Tuning a minibinder against a DUF2750 protein

The target is a DUF2750 domain-containing protein from Salinisphaeraceae, and the sequence used here may be just one domain of it. The binding site spans helices near both ends of the chain, along with neighboring strands and loops.

Target sequence: MDDTENANTRAERFLREAADNQQVWGLTDGDGWAVCGDDDITTVVLWSQRPEAEAALPRFPGYATAAIEFVTLVEAILPALARHGVWVGANLTPELAGLDLDPEELRAALQDSRS

The starting minibinder, 94 residues long: MRRYTARIRVTLYTPDGETTDDYEETIYEADLRKAKIEAFYRAIRNGPGEDLGNGDTVRISGEVIDDDDPDEVEVFDFKDLRFRKARPPRVKAV

Computed backbone of the complex, before any changes:
């Protein structure tokens, strides 16, 4: 456990590890991806490491972790999220706190990080 | 390895106004693209951290210049990283 991690270092780690691992983790119920938010912002929750996604499962009954390949994230999921005005929560805490990222800007940054 | 200069701006927006931190980094990398990525990662990591309140936003921008070839420049501008406090999941109604 890294006690010095904060929202900024979690977001940086998400970007770096998504590229390094070539995958991220979301939560799915078979029909769609888990989201959080209030009335004015919808945020899909993604993690760069599976154990962190698992830590959020108590908040999402009926969901399970699922790997998302980097290419699928960049070429399909992020463009779809952008079309629907849905943000990406990057390595959020189990309480679902942290940085929300604009999916089009995230897609561009991940494209730049391709090997 | 080549030497690059990154000029980085991190701007924090809060209800009290905006705060900007401008700084330079020296980066040694194989090429300009990798130097840009490293500069961007450093900029995110060095953001406000524990000072973020609910609804605060951060903008991260910069330029990366090859020290031996100043016509080789890359820029980045990530306009909106938004901090949110703990919030409810949206689970399907039964």

Structures and outcomes alike are computed, not measured: each change's effect is inferred from a prediction of the complex. Every step makes replacements in the binder and is compared with the working design, the best one so far.

Problem: Step 1 makes Arg45→Tyr and Ala86→Pro. Arg45, in the binder's first helix, forms a salt bridge with the target's Glu12, and loop residue Ala86 rests on its Glu95. What is the expected affinity change?

Solution: A predicted decrease. Tyr45 lies against the target's Thr9 and Glu12, and Pro86 adds contact with its Ala97. Losing the charge pair or stiffening the loop may outweigh the extra packing.

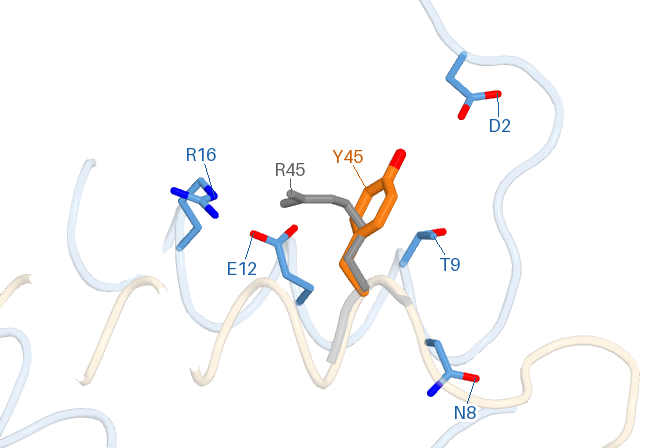
Arg45→Tyr near the target's Thr9 and Glu12, with the old side chain gray, the new one orange and target residues blue. Only one of the repeated predictions is pictured each time, with dashes for its possible hydrogen bonds; some don't hold up in repeat predictions, and the text doesn't count them.

Problem: Step 2 tries Phe40→Tyr and Ile44→Pro in the same helix. Phe40 touches the target's Leu15 and Ala109, while Ile44 meets its Ala11 and Glu12 and hydrogen-bonds through the backbone to Asn8. Is the result a worse binder?

Solution: Yes, it is predicted to bind far worse, with no reliable placement on the target. Proline may distort the helix, and tyrosine's hydroxyl may suit the greasy patch poorly.

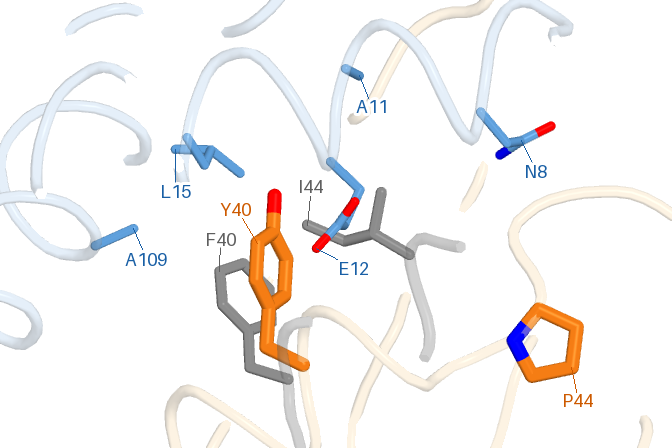
Ile44→Pro and Phe40→Tyr, laid onto the earlier pose near the target's Ala11, Glu12, Leu15 and Ala109.

Problem: Step 3 brings Phe78→Lys and Lys79→Asn. Strand residue Phe78 sits against the target's Leu101, Glu105, Leu106 and Ala109, and Lys79's backbone bonds to that glutamate. Is binding lost?

Solution: Yes, predicted binding declines steeply. Asn79 rests on the target's Glu105, which Lys78 only grazes. A charged side chain is probably a poor cover for the leucines.

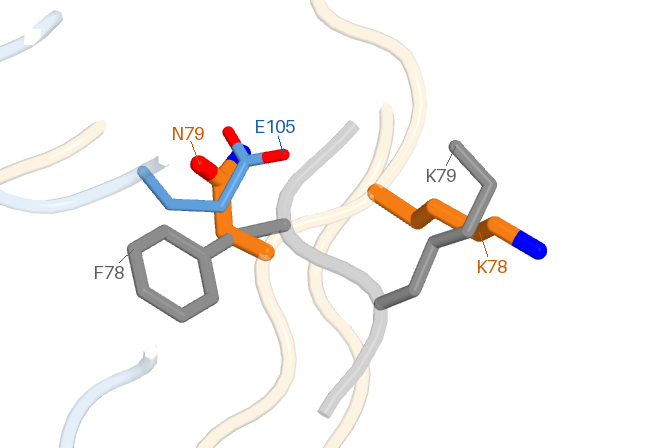
Phe78→Lys and Lys79→Asn beside the target's Glu105, with the old binder laid onto the new pose.

Problem: Step 4 reverses charges with Lys36→Glu and Glu50→Arg. Lys36, on the helix, pairs with the target's Asp112, while loop residue Glu50 has no lasting contact. A help, a hindrance or neither?

Solution: A major hindrance in the prediction, which finds no convincing binding position. Glutamate facing the target's Asp112 would turn attraction into repulsion, though Arg50 may contribute too.

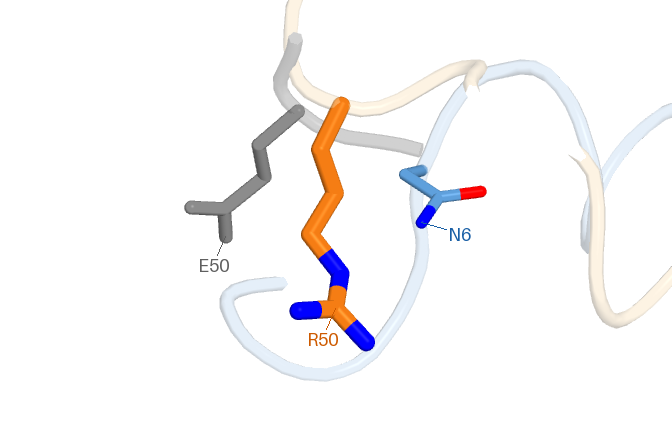
Glu50→Arg near the target's Asn6.

Problem: Step 5 combines Leu52→Pro and Arg82→His. Loop residue Leu52 brushes the target's Ala7, Asn8 and Leu99. Strand residue Arg82 leans on the target's Trp87 and pairs backbones with its Asp100. Would this be a gain or a loss?

Solution: A large predicted loss. His82 keeps those contacts, but Pro52 makes no stable ones, and the binder's Ile44 and Gly49 lose their bonds to the target's Asn8. Proline may reshape the loop that supports them.

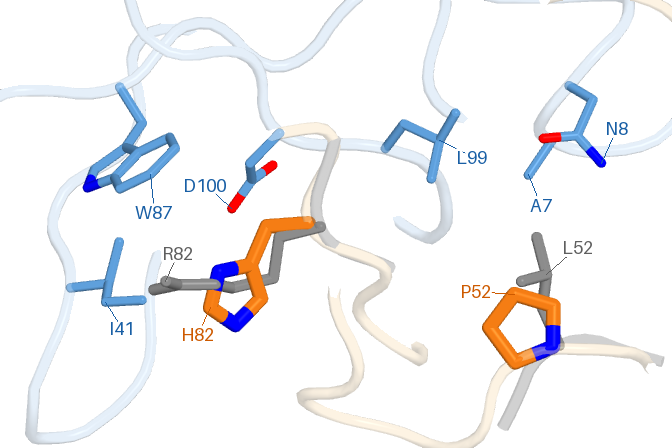
Arg82→His and Leu52→Pro with the target's Ala7, Asn8, Trp87, Leu99 and Asp100.

Problem: Step 6 makes Arg33→Asp and Arg84→Gln. From the helix, Arg33 hydrogen-bonds to the backbone of the target's Asp112 and Arg114. Strand residue Arg84 forms a salt bridge with the target's Asp38 and a backbone bond with its Gly98. How should affinity change?

Solution: A large decrease is predicted. Asp33 has no steady partner, and Gln84 only skims the surface. Both replacements remove positive charge near target aspartates, a plausible cost.

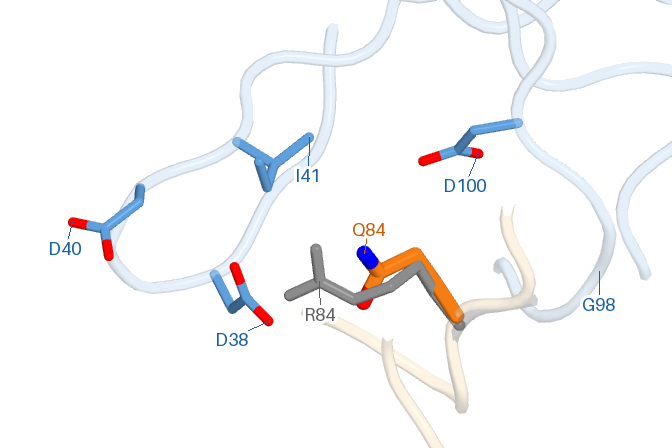
Arg84→Gln near the target's Asp38, Gly98 and Asp100.

Problem: Step 7 tries Arg33→Phe with Gly47→Val. Arg33 has its bonds to the target's backbone, and loop residue Gly47 lightly touches the target's Asn8. Does this bind worse than the working design?

Solution: Yes, much worse by prediction. Phe33 lies against the target's Leu110, Gln111 and Asp112, and Val47 touches and backbone-bonds to its Asn8. These gains leave the drop unexplained, although the ring cannot supply arginine's hydrogen bonds and valine restricts the loop.

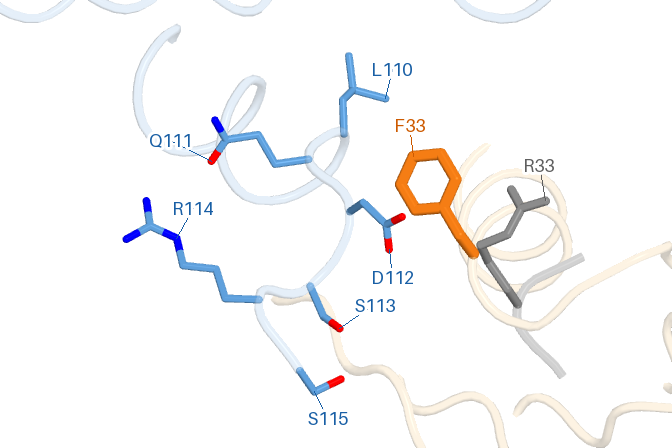
Arg33→Phe beside the target's Leu110, Gln111, Asp112 and Arg114.

Problem: Step 8 pairs Arg82→Thr with Pro89→Gln. Arg82 rests on the target's Trp87, and Pro89, in the binder's tail, nestles against the target's Arg59, Phe60 and Leu96. Does binding suffer?

Solution: Yes, predicted binding falls sharply. Thr82 keeps only the backbone bond to the target's Asp100, and Gln89 leaves proline's patch. The binder's Arg84 and Arg87 also lose polar contacts, suggesting that the whole segment loosens.

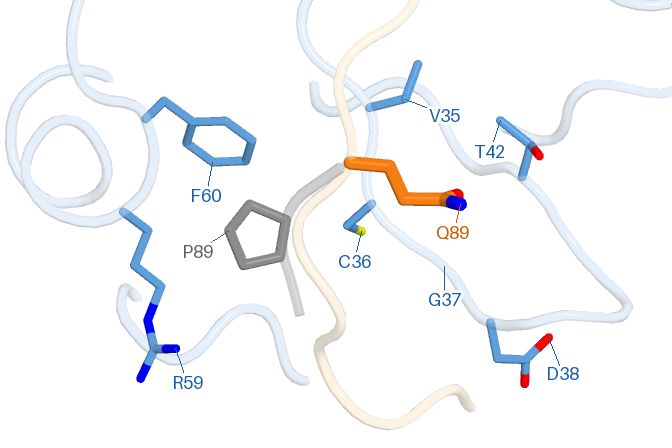
Pro89→Gln near the target's Val35, Cys36, Gly37, Arg59 and Phe60.

Problem: Step 9 makes Arg33→Lys and Ala86→Pro, at the residues meeting the target's Asp112 and Arg114 backbone and its Glu95, respectively. What is the verdict: help, hindrance or neither?

Solution: A predicted hindrance. Pro86 again adds the target's Ala97, but Lys33 finds no lasting partner. Charge alone may not replace arginine's reach and branched hydrogen-bonding head, though Pro86, shared with step 1, could also be responsible.

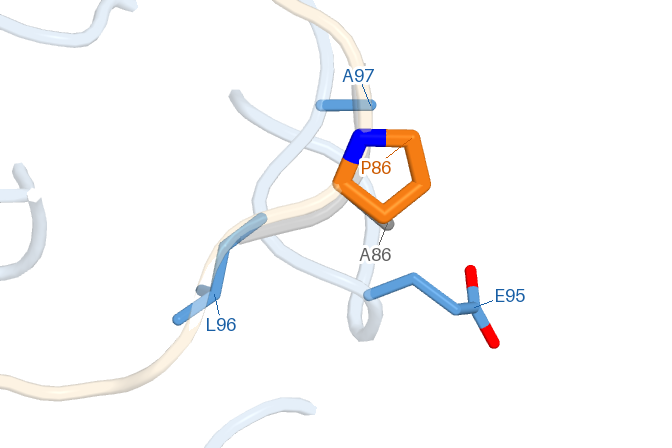
Ala86→Pro beside the target's Glu95, Leu96 and Ala97.

Problem: Step 10 brings Arg45→Glu and Leu81→Gly. Arg45 pairs with the target's Glu12, and strand residue Leu81 contacts its Leu101. A gain or a loss?

Solution: A heavy predicted loss, with no dependable pose. Glu45 would face a like charge, while glycine removes hydrophobic packing and may slacken the strand.

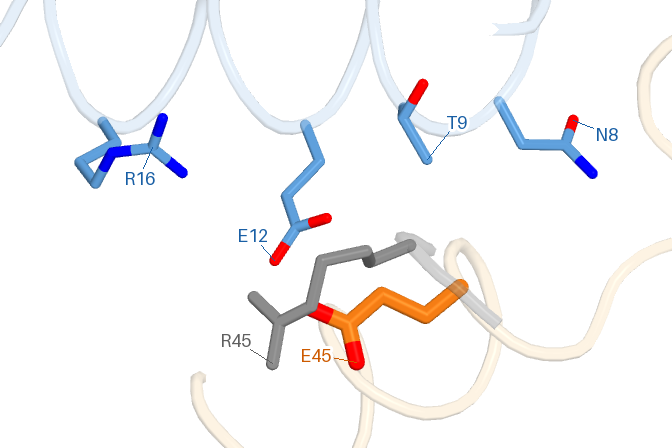
Arg45→Glu near the target's Glu12 and Arg16.

Problem: Step 11 changes the tail with Arg87→Leu and Pro88→Ile. Arg87 lies on the target's Cys36 and Gly37, hydrogen-bonds to its Thr43 and the Glu95 and Leu96 backbone, and forms a salt bridge with Asp100. Pro88 pairs backbones with the target's Gly37. What happens to the expected affinity?

Solution: It drops greatly, and the modelled placement becomes uncertain. Leucine cannot reproduce arginine's polar side-chain network, a likely cause, though Ile88 is not tested alone.

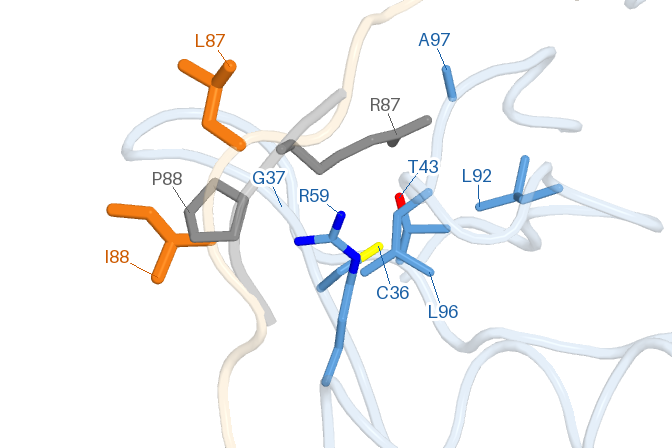
Arg87→Leu and Pro88→Ile near the target's Cys36, Gly37, Thr43, Arg59 and Leu96.

Problem: Step 12 tries Asp80→Asn and Pro88→Asp. Loop residue Asp80 touches the target's Trp87 and backbone-bonds to its Glu105, while Pro88 bonds to the target's Gly37. Is this a worse binder?

Solution: No, it is predicted to bind better, and both replacements enter the working design. The old contacts survive, and Asp88 adds a salt bridge to the target's Arg59. Asn80 also removes a negative charge near the target's Glu105, so either change could be helping.

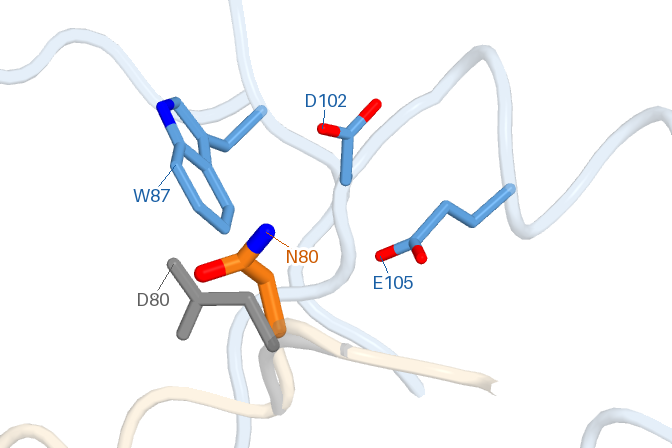
Asp80→Asn near the target's Trp87, Asp102 and Glu105.

Problem: Step 13 makes Tyr41→Glu and Phe78→Asp. Helix residue Tyr41 lies across the target's Glu12, Leu15 and Arg16, and Phe78 now covers its Leu101, Glu105 and Leu106. Is binding lost?

Solution: Yes, the predicted decline is severe, and no trustworthy pose emerges. Each ring gives way to an acid beside target leucine and glutamate, probably losing packing and adding repulsion.

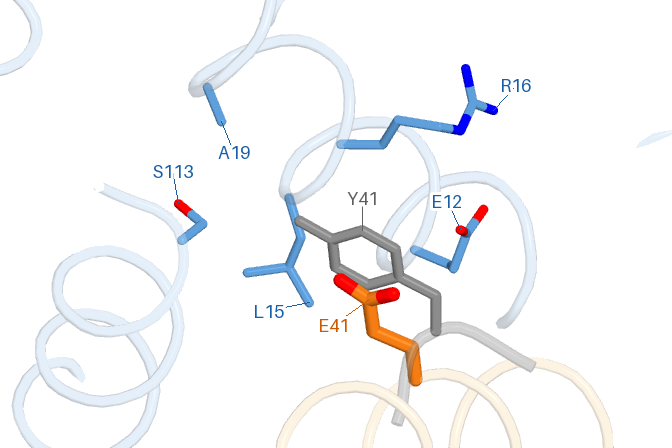
Tyr41→Glu near the target's Glu12, Leu15 and Arg16.

Problem: Step 14 combines Phe78→Met and Val91→Phe. Phe78 sits on the target's Leu101, Glu105 and Leu106, and tail residue Val91 has no regular contact. Help, hindrance or neither?

Solution: A predicted help, and both are carried forward. Met78 retains the target's Leu101 and Glu105, while Phe91 reaches its Phe60, Pro61 and Tyr63. The new aromatic packing may drive the gain, with methionine staying hydrophobic where lysine and aspartate do not, but their shares cannot be separated.

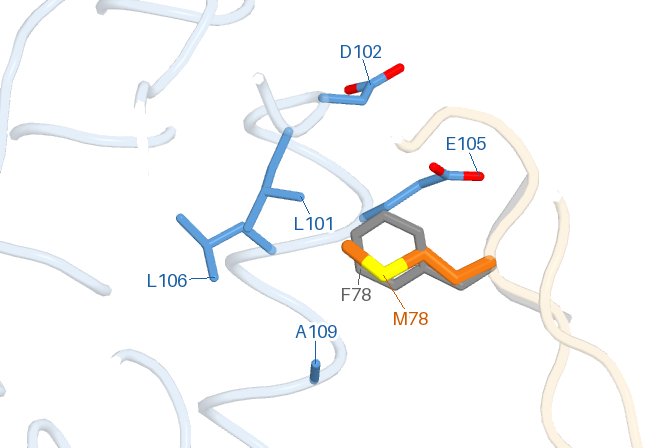
Phe78→Met beside the target's Leu101, Glu105 and Leu106.

Problem: Step 15 brings Gly49→Ala and Arg87→Ser. Gly49's loop backbone bonds to the target's Asn8, and Arg87's network now includes the target's Arg59. Would this be a gain or a loss?

Solution: A predicted loss. Ala49 keeps its bond, but Ser87 retains only the backbone link to the target's Glu95. The binder's Arg82 picks up salt bridges to the target's Asp38 and Asp100, perhaps partly compensating for serine's short reach.

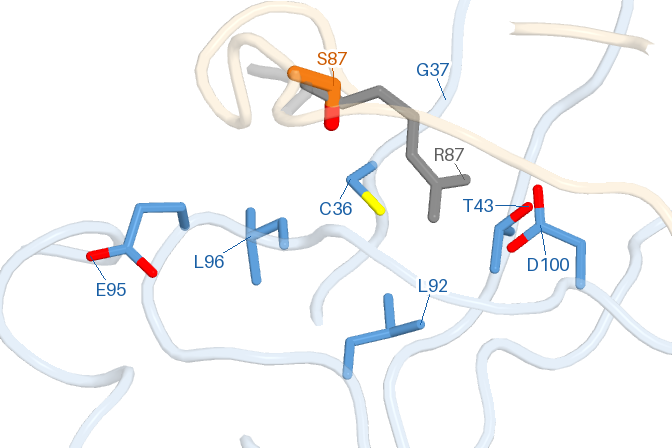
Arg87→Ser near the target's Cys36, Thr43, Glu95 and Asp100.

Problem: Step 16 pairs Asp51→Glu, at a loop position with no stable contact, with Arg87→Ser, at the residue linking the target's Thr43 and Asp100. What affinity change is expected?

Solution: A large predicted decrease. Neither new residue holds the target, and the binder's Asp88 loses its salt bridge. The tail seems to lose an anchor, though it is unclear why this pair fares worse than the previous one.

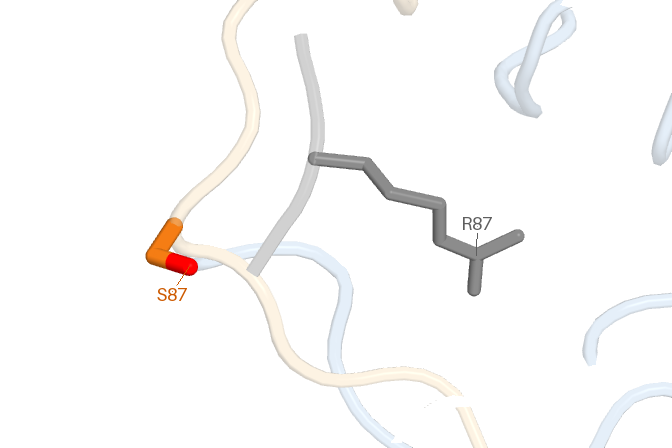
Arg87→Ser with the old binder laid onto the new pose, where no target residue is close enough to draw.

Problem: Step 17 tries Phe83→Val with Arg87→Ser. Strand residue Phe83 fits against the target's Ala7, Gly98 and Leu99, and Arg87 has its polar network. Is the result a worse binder?

Solution: Yes, far worse in the prediction. Val83 just grazes the target's Gly98 and Leu99, and Ser87 keeps only its backbone bond to the target's Glu95. Shortening both side chains probably weakens neighboring anchors together.

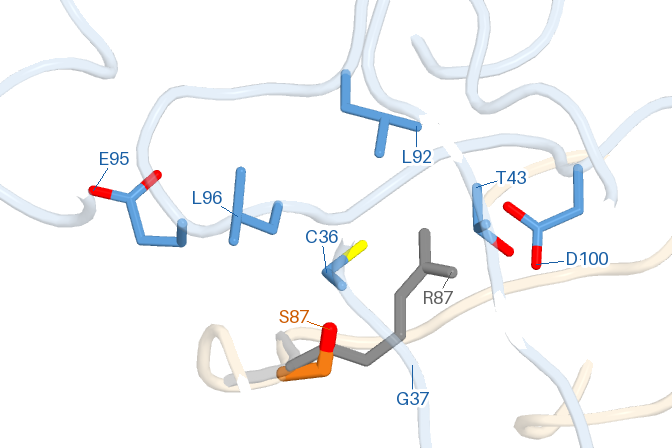
Arg87→Ser with the target's Gly37, Thr43, Glu95 and Asp100.

Problem: Step 18 makes Glu72→Arg, at a strand position without steady target contact, and Arg87→Ser, at the target's Asp100 partner. Does binding decline?

Solution: Yes, predicted binding drops greatly. Neither replacement engages the target, and the binder's Asp88 loses its links to the target's Gly37 and Arg59. Every Ser87 variant has fared worse, which points to the missing arginine, although it is never changed alone.

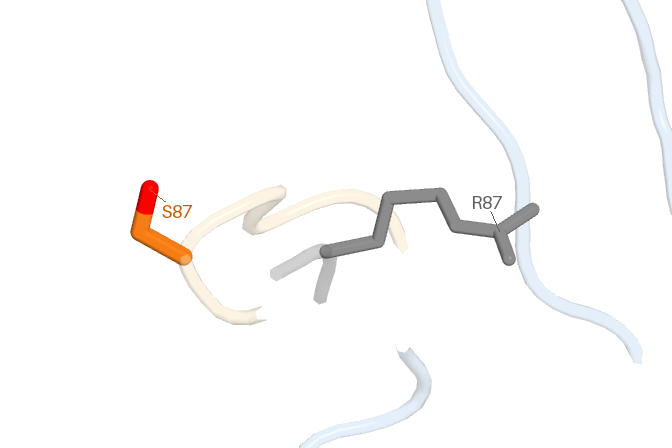
Arg87→Ser, the old binder laid onto the new pose, with no target residue near enough to show.

Problem: Step 19 combines Glu29→Ala and Phe83→Val. Strand residue Glu29 makes no lasting contact, while Phe83 touches the target's Ala7, Gly98 and Leu99. Help, hindrance or neither?

Solution: A strong predicted hindrance. Ala29 makes no steady contact either, and Val83 holds only the target's Leu99. As in step 17, valine seems too small to span this patch, though Ala29 could affect the binder's own fold.

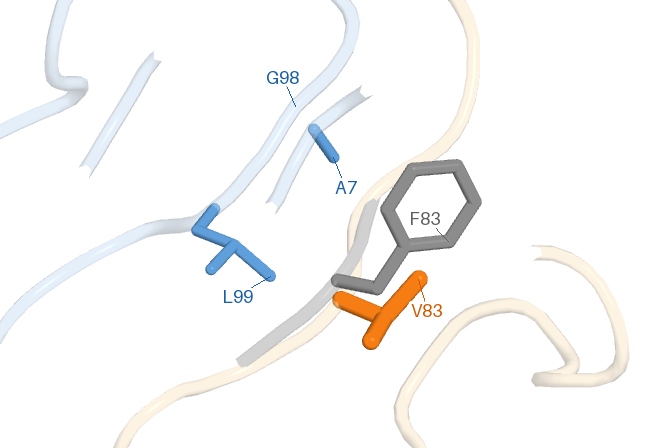
Phe83→Val beside the target's Ala7, Gly98 and Leu99.

The best design overall comes from step 14 and carries Phe78→Met, Asp80→Asn, Pro88→Asp and Val91→Phe. It is predicted to bind better than the start, with a confidently modelled interface.

Final sequence: MRRYTARIRVTLYTPDGETTDDYEETIYEADLRKAKIEAFYRAIRNGPGEDLGNGDTVRISGEVIDDDDPDEVEVFDMKNLRFRKARDPRFKAV

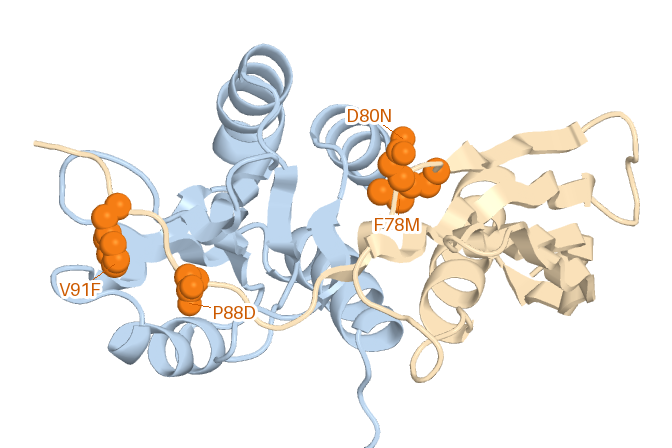
The final complex, with the target pale blue, the binder pale orange and side chains that differ from the start as orange spheres.

So what does this target want? Since replacements come in pairs, single-position preferences are inferences. On the binder's helix, the predictions favor Arg33 for the target's backbone near Asp112, positive Lys36 and Arg45 opposite its Asp112 and Glu12, and bulky Phe40, Tyr41 and Ile44 against its helices.

Along the binder's strands, they favor hydrophobic side chains at 78 and 81 over the target's Leu101, a large ring at 83, and arginines at 82 and 84, whose backbones pair with the target's Asp100 and Gly98. Neutral asparagine suits binder position 80. In the tail, they favor Arg87 reaching the target's Thr43 and Asp100, Asp88 facing its Arg59, Pro89 and Phe91 around its Phe60, and Arg90 along its Val35 to Gly37.

The predictions disfavor acids facing target acids, charges on the leucine patch, smaller side chains at binder positions 83 and 87, and new prolines at 44, 52 or 86.